# Side-chain replacements in an antibody Fv against a bacterial CSD protein

The target was a CSD domain-containing protein from Bacteria.

Target sequence: MSVNGKVKWFNGTKGYGFIAREDKEKDVFVHISAVKAAGLNALKQGEDVIFDVDIAAKGPCAVNLQKTDILPHESK

Starting Fv, with heavy and light chains each numbered sequentially: VH: EVQLVQSGAEVKKPGESLKISCKGSGYTFTNYIIGWVRQMPGKGLEWMGYIFPGYSNIRYSEKFKVQVTISADKSISTAYLQWSSLKASDTAMYYCARLVDLEPGVATYGVWGQGTLVTVSS VL: DIVMTQTPLSLSVTPGQPASISCRSSQSLENEIWPNSLHWYLQKPGQSPQLLIYEASNRFSGVPDRFSGSGSGTDFTLKISRVEAEDVGVYYCMQDLELPVTFGQGTKVEIK

Here is the predicted structure of the unmutated complex.
Amino acid sequence: MSVNGKVKWFNGTKGYGFIAREDKEKDVFVHISAVKAAGLNALKQGEDVIFDVDIAAKGPCAVNLQKTDILPHESK
Amino acid sequence: EVQLVQSGAEVKKPGESLKISCKGSGYTFTNYIIGWVRQMPGKGLEWMGYIFPGYSNIRYSEKFKVQVTISADKSISTAYLQWSSLKASDTAMYYCARLVDLEPGVATYGVWGQGTLVTVSS
Amino acid sequence: DIVMTQTPLSLSVTPGQPASISCRSSQSLENEIWPNSLHWYLQKPGQSPQLLIYEASNRFSGVPDRFSGSGSGTDFTLKISRVEAEDVGVYYCMQDLELPVTFGQGTKVEIK
């Protein structure tokens, strides 16, 4: 299930960051591999994103990431 | 202080049901995975599965997925492990354990309950 | 499932002497996201397991510096530089790179 969030911070040198969820649940780890899979080179603090949460042995991480300048909806 | 407190020891007969509990305190219950680990008498540790209460996400080891039910009640910060029909082979110590954040992106089981001994015998 | 194999399964040590425990995994415990997803636990007699070493080589909070871990990929080692009476118990390696989480068989450490 997709989640909306805002990039809390991203360190391009270390290759990871965290996304604050809009529903205020625990911050979600994001690795640079998910950022590059989205066609991006980095994330900036404060960017709005939508993503799925993959929960594995180590807890939640972001997958299928996209920037959300405009959410999908009917144009009228 | 983060704690996991498990329900007391159980002595049961084959065929009976059982639900044991693991109450978390000192942290936001919905933010962390709780796993269940079995230790049969004189044997090693076996991971049974986990629940992530904030995501309503439950995963089982294939060995255990038809044998037990993992659940939680978020209103009382409590995770559960449950059998509908116990067998003598279910005799074991059962631990709950919580993930801890160690470093950014690094988490593993670092807080453990005291264990619940379940004895199933005729 | 990732199989974790510990050697030896039992170890009897004179107090003050070193001890070494090996753990081998059936596949690499690292990938592009999660390096060295190998952890060491101690279960003292009558107690719950306690985390000693995380991600192969990092000591958990409060763990004495006589405990050290090393290795990567599929081969890992836990060392105790000078075994003390309080170090007796069963040591387990554990991987959490992939589900299901799996433990080694355990290594029982005793004082002789």

All structures and binding effects described here were computed, and none was measured.

## Light CDR1 and the heavy-chain loops

After the replacement light W34E, in CDR-L1, the Fv was predicted to bind more loosely. A large aromatic ring had given way to a smaller, charged group. Neither Fv could be placed reliably on the target, so no contacts explained the difference. The starting design remained the baseline, the best design so far and the parent of the next candidate.

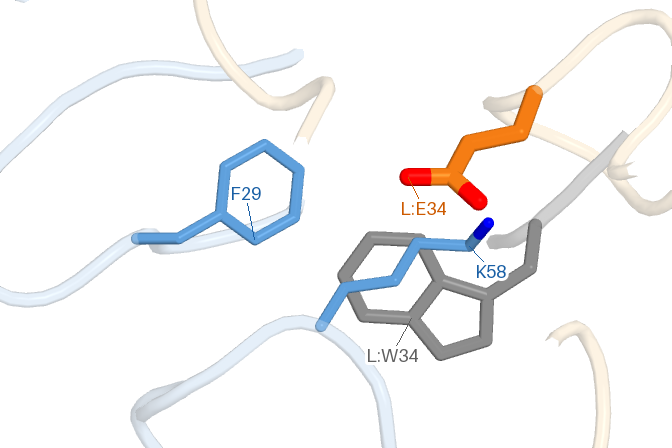
Light W34E is shown with the old side chain in gray, the new one in orange, and target F29 and K58 in blue. Each close-up shows one of several predicted models, with close polar atoms joined by dashes; the text counts only contacts that most of the models share.

Modeling suggested that heavy L99Y, in CDR-H3, loosened binding relative to the baseline, and leucine was kept. Tyrosine is longer and more polar and may have fitted poorly, but the binding geometry was uncertain with either residue.

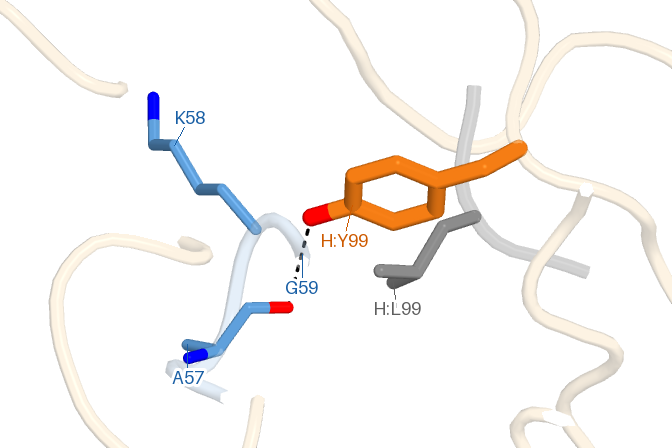
Heavy L99Y is shown with target A57, K58 and G59.

With light S37Q introduced into CDR-L1, binding was expected to weaken, so serine stayed. Both side chains can form hydrogen bonds, which made glutamine's extra length a possible cause, although there was no dependable structure to confirm it.

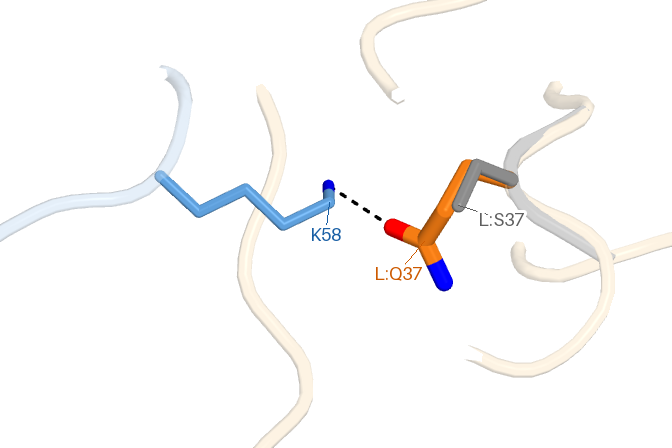
Light S37Q appears with target K58, with the old Fv superimposed on the new pose.

Predicted binding by the candidate combining heavy Y55D, in CDR-H2, with light S37K trailed that of the baseline. The pair removed an aromatic ring and added two charges. Its position on the target was unresolved, and both replacements were dropped without either being singled out.

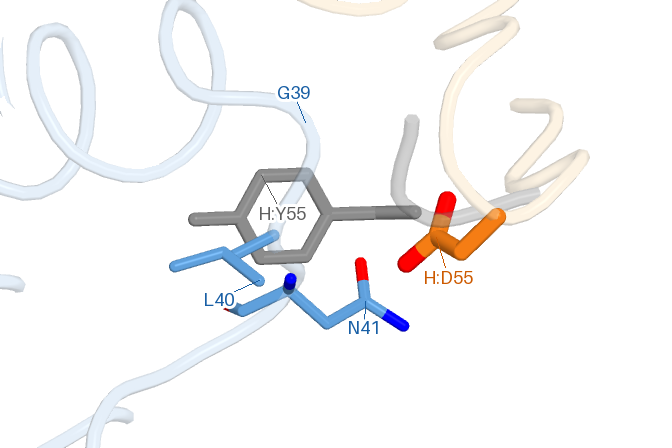
Heavy Y55D appears with target G39, L40 and N41, with the old Fv superimposed on the new pose.

After heavy Y32A in CDR-H1 and light I33Y in CDR-L1, the Fv was computed to bind less tightly. One loop lost a ring while the other gained one. No trustworthy contacts showed which change mattered, and neither was retained.

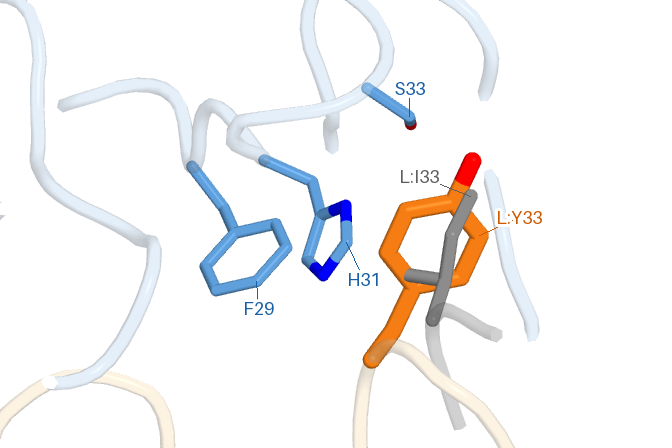
Light I33Y is shown with target F29, H31 and S33.

The calculation indicated that light W34I weakened binding compared with the baseline. Since a hydrophobic and an acidic substitute had both fallen short, tryptophan's broad ring may have been the useful feature. The pose was too uncertain to test that inference, and tryptophan remained.

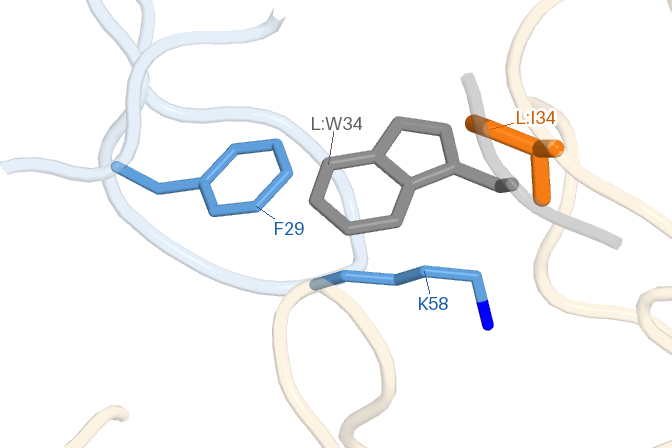
Light W34I is shown with target F29 and K58.

When heavy D101T was introduced into CDR-H3, predicted binding declined. Threonine removed a negative charge, but with no reliable complex before or after, the loss could not be traced to a contact. The baseline was still the starting design.

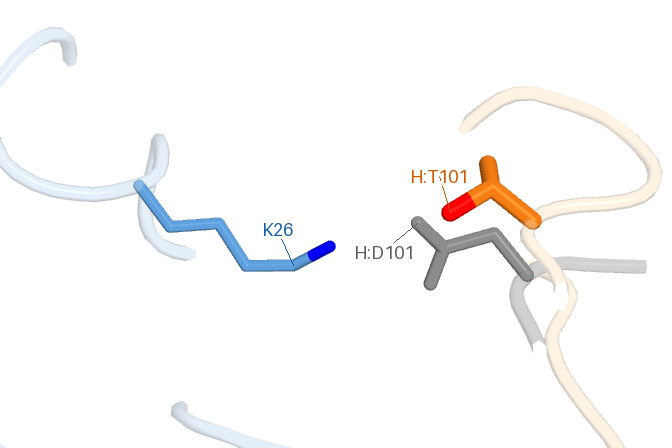
Heavy D101T is shown with target K26.

## Heavy CDR1 and CDR2

Computed binding by the heavy N31H candidate surpassed that of the baseline. Whereas the asparagine version had no well-defined pose, this Fv could be placed on the target, with the CDR-H1 histidine resting against target K26. Lysine has a long hydrocarbon stem below its charged tip, and a flat ring plausibly covered that stem better than a small amide. This candidate became the baseline.

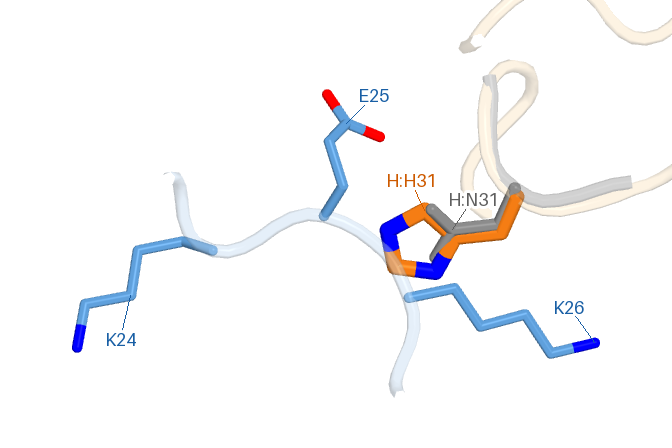
Heavy N31H is shown with target K24, E25 and K26.

After heavy H31Y and heavy N57Y, the Fv was predicted to bind about as before. Heavy Y31 kept histidine's contact with target K26, extended it to E25 and formed a hydrogen bond to the backbone of K24. In CDR-H2, heavy Y57 lay against target I55 as asparagine had, and heavy Y50 gained a hydrogen bond to the backbone of target A56. The added contacts brought no clear benefit, and the pair was not carried forward.

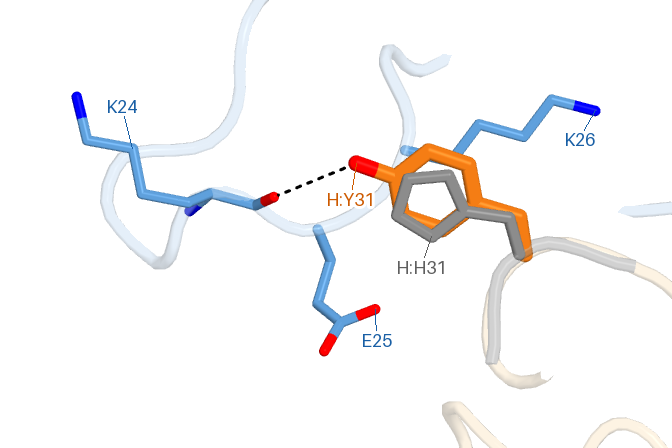
Heavy H31Y is shown with target K24, E25 and K26.

## The loops around target K58, I55 and K26

Modeling suggested that light S37F greatly loosened binding. In the baseline, light S37 formed a hydrogen bond to target K58, while the phenylalanine version had no credible pose. Phenylalanine lacks the hydroxyl and needs much more room. Together with the earlier glutamine result, this implied that the site suited a small polar residue, and serine was retained.

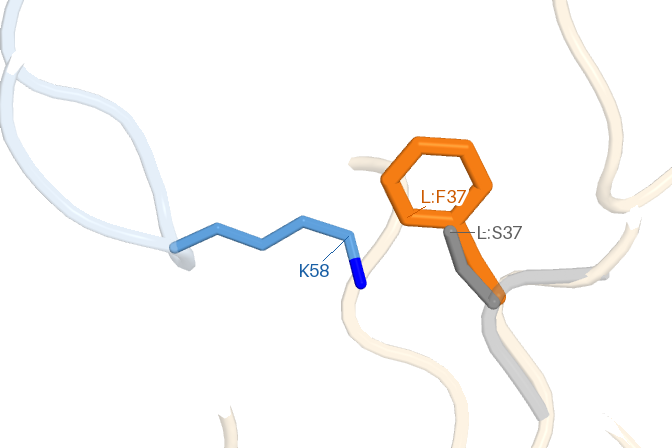
Light S37F appears with target K58, with the variant superimposed on the earlier design's pose.

With light I33Q introduced, binding was expected to stay about the same. Isoleucine had leaned against target H31, a strand residue, and glutamine did likewise. The contact apparently did not require a strictly hydrophobic side chain. The baseline kept isoleucine.

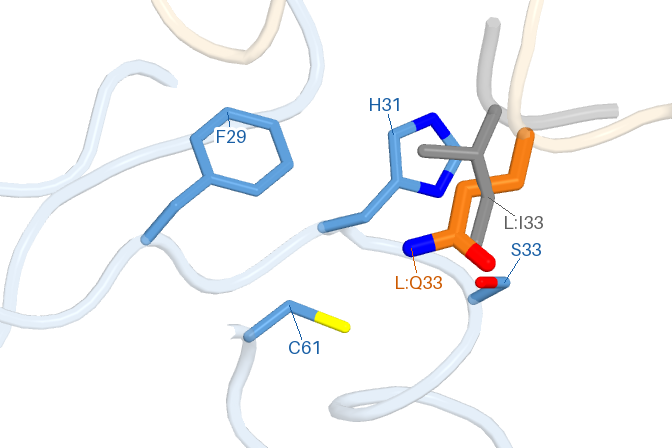
Light I33Q is shown with target F29, H31, S33 and C61.

Predicted binding by the heavy F52I candidate fell far behind that of the baseline. This CDR-H2 phenylalanine had covered target I55 and P60, and with isoleucine the Fv could no longer be positioned reliably. Hydrophobicity alone seemed insufficient, perhaps because a short, branched side chain could not span both nonpolar residues as the ring did. Phenylalanine stayed.

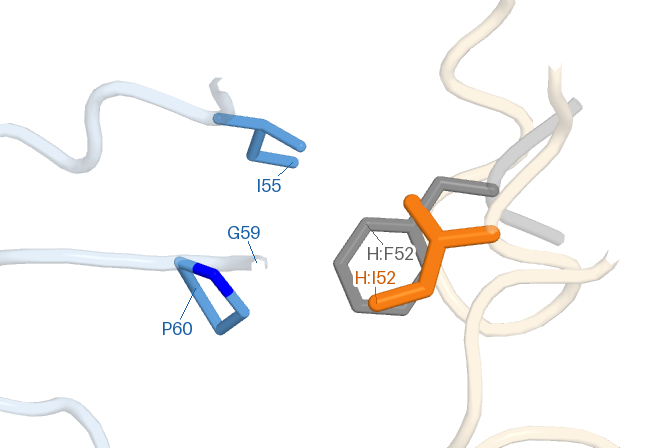
Heavy F52I is shown with target I55, G59 and P60.

After heavy H31E and heavy Y32E, the Fv was computed to bind much more loosely. Heavy H31 had lain against target K26, which heavy Y32 only grazed, and the double replacement left the pose undefined. Glutamates might seem natural partners for a lysine, but these removed two rings and may have been repelled by target E25. Their separate effects were unknown, and both were discarded.

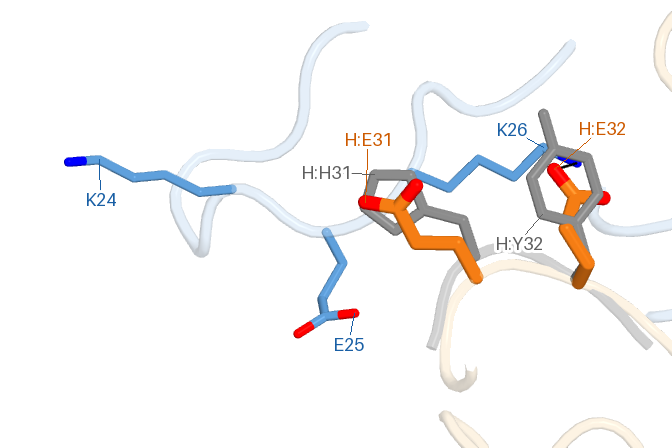
Heavy H31E and heavy Y32E are shown with target K24, E25 and K26.

The calculation indicated that heavy H31I with heavy A107W sharply weakened binding. In the baseline, heavy H31 met target K26 and heavy A107, in CDR-H3, just brushed target K58. The candidate gave no dependable complex. Loss of the histidine ring, crowding by tryptophan or both could have been responsible, and the baseline stood.

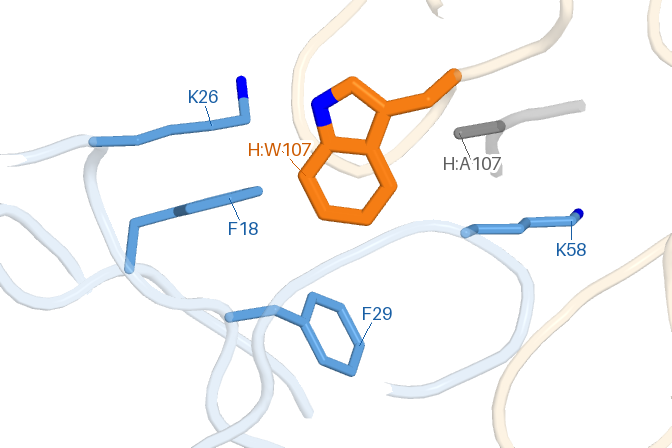
Heavy A107W is shown with target F18, K26, F29 and K58.

## Light CDR3, light CDR1 and heavy CDR1

When light S37W and light D96Q were introduced together, predicted binding dropped steeply. Both original residues had engaged target K58, light S37 by a hydrogen bond and light D96, in CDR-L3, by packing and a salt bridge. The candidate had no reliable pose and was set aside. Crowding at light position 37 would fit the phenylalanine result, though a contribution from light Q96 could not be excluded.

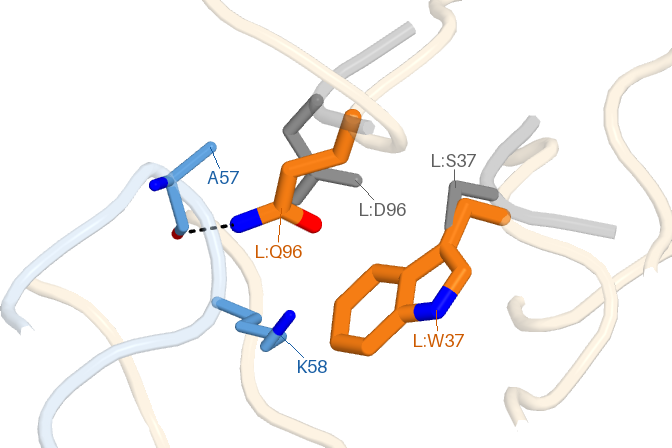
Light D96Q and light S37W are shown with target A57 and K58.

Computed binding by the light D96N candidate far surpassed that of the baseline. Asparagine gave up the salt bridge to target K58 but still packed against it, and its own backbone now formed a hydrogen bond to that lysine. Heavy A107 also went from grazing target K58 to lying against it.

Asparagine has nearly the shape of aspartate without the charge. One interpretation is that the neutral group cost less to withdraw from water and let both chains settle around the lysine, since a salt bridge does not always repay the cost of burying its charges. Light N96 joined heavy H31 in the baseline.

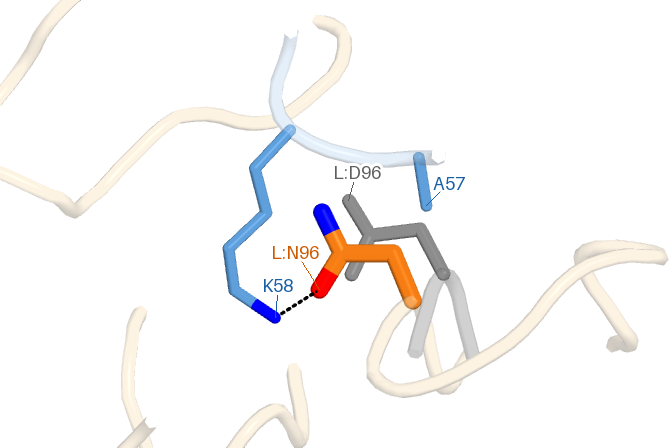
Light D96N is shown with target A57 and K58.

After heavy H31Y and light L99W, the Fv was predicted to bind more tightly. Heavy Y31 again preserved the contact with target K26 while adding packing on E25 and a hydrogen bond to the K24 backbone. In CDR-L3, light W99 kept leucine's contacts with target A56 and A57 and formed a hydrogen bond to the backbone of target I55.

Both new side chains combine a broad ring with a hydrogen-bond donor, which plausibly suited these accessible stretches of backbone. The earlier neutral pair containing heavy H31Y hinted at a role for tryptophan, but neither replacement was tested alone. Both entered the baseline.

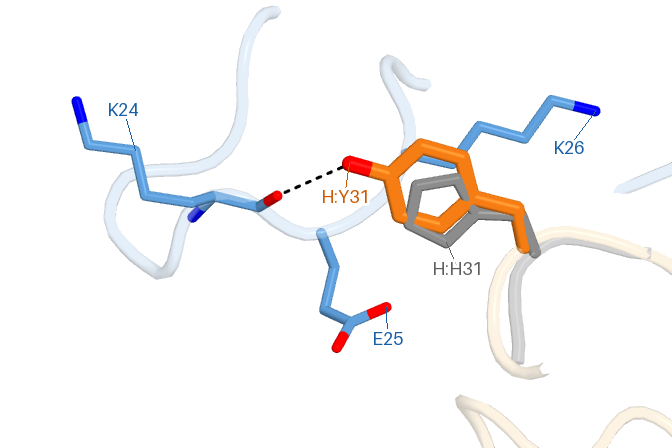
Heavy H31Y is shown with target K24, E25 and K26.

The modeled complex suggested that heavy T30R, in CDR-H1, left binding essentially unchanged. Threonine's hydrogen bond to target E25 was exchanged for packing and a salt bridge with the same residue. The cost of ordering and dehydrating a long, flexible arginine may have offset the attraction. Threonine was kept.

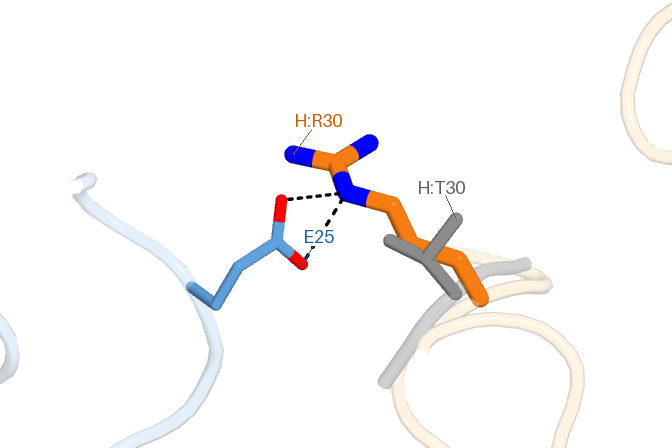
Heavy T30R is shown with target E25.

## The whole interface

The best design carried heavy N31Y, reached by way of histidine, together with light D96N and light L99W. Its predicted binding was far stronger than that of the starting Fv, and its interface was modeled with confidence.

Final Fv: VH: EVQLVQSGAEVKKPGESLKISCKGSGYTFTYYIIGWVRQMPGKGLEWMGYIFPGYSNIRYSEKFKVQVTISADKSISTAYLQWSSLKASDTAMYYCARLVDLEPGVATYGVWGQGTLVTVSS VL: DIVMTQTPLSLSVTPGQPASISCRSSQSLENEIWPNSLHWYLQKPGQSPQLLIYEASNRFSGVPDRFSGSGSGTDFTLKISRVEAEDVGVYYCMQNLEWPVTFGQGTKVEIK

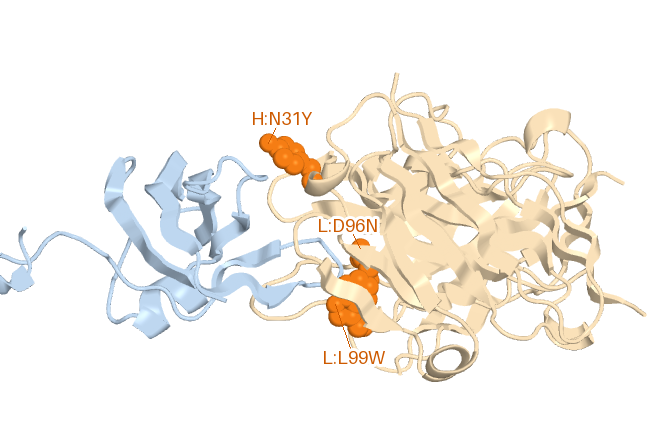
The final complex is shown with the target in pale blue, the Fv in pale orange and the side chains that differ from the start as orange spheres.

The predictions favored surrounding target K58 with a small hydrogen-bonding serine at light 37, a neutral asparagine at light 96, and packing from light W34, heavy L99 and heavy A107. Along target I55 to P60 they favored aromatic residues. Heavy Y50, F52 and Y55 covered target I55, the last also forming a hydrogen bond to target R21, while light W99 lay over target A56 and A57.

At the target loop from K24 to K26, the models preferred a ring at heavy 31 and an aspartate at heavy 101, which formed a salt bridge with target K26 in the final complex. Heavy P104 rested on target W9, Y16 and F18, although it was never varied. Heavy 30 and light 33 each tolerated the one alternative tried.

The predictions argued against enlarging light S37 or heavy L99, removing the rings of light W34 or heavy F52, and neutralizing heavy D101. Paired replacements also cast doubt on acidic residues at heavy 31, 32 and 55 and on bulk at heavy 107. Overall, they favored well-fitted rings and neutral hydrogen-bonding groups over charges added simply to oppose those of the target.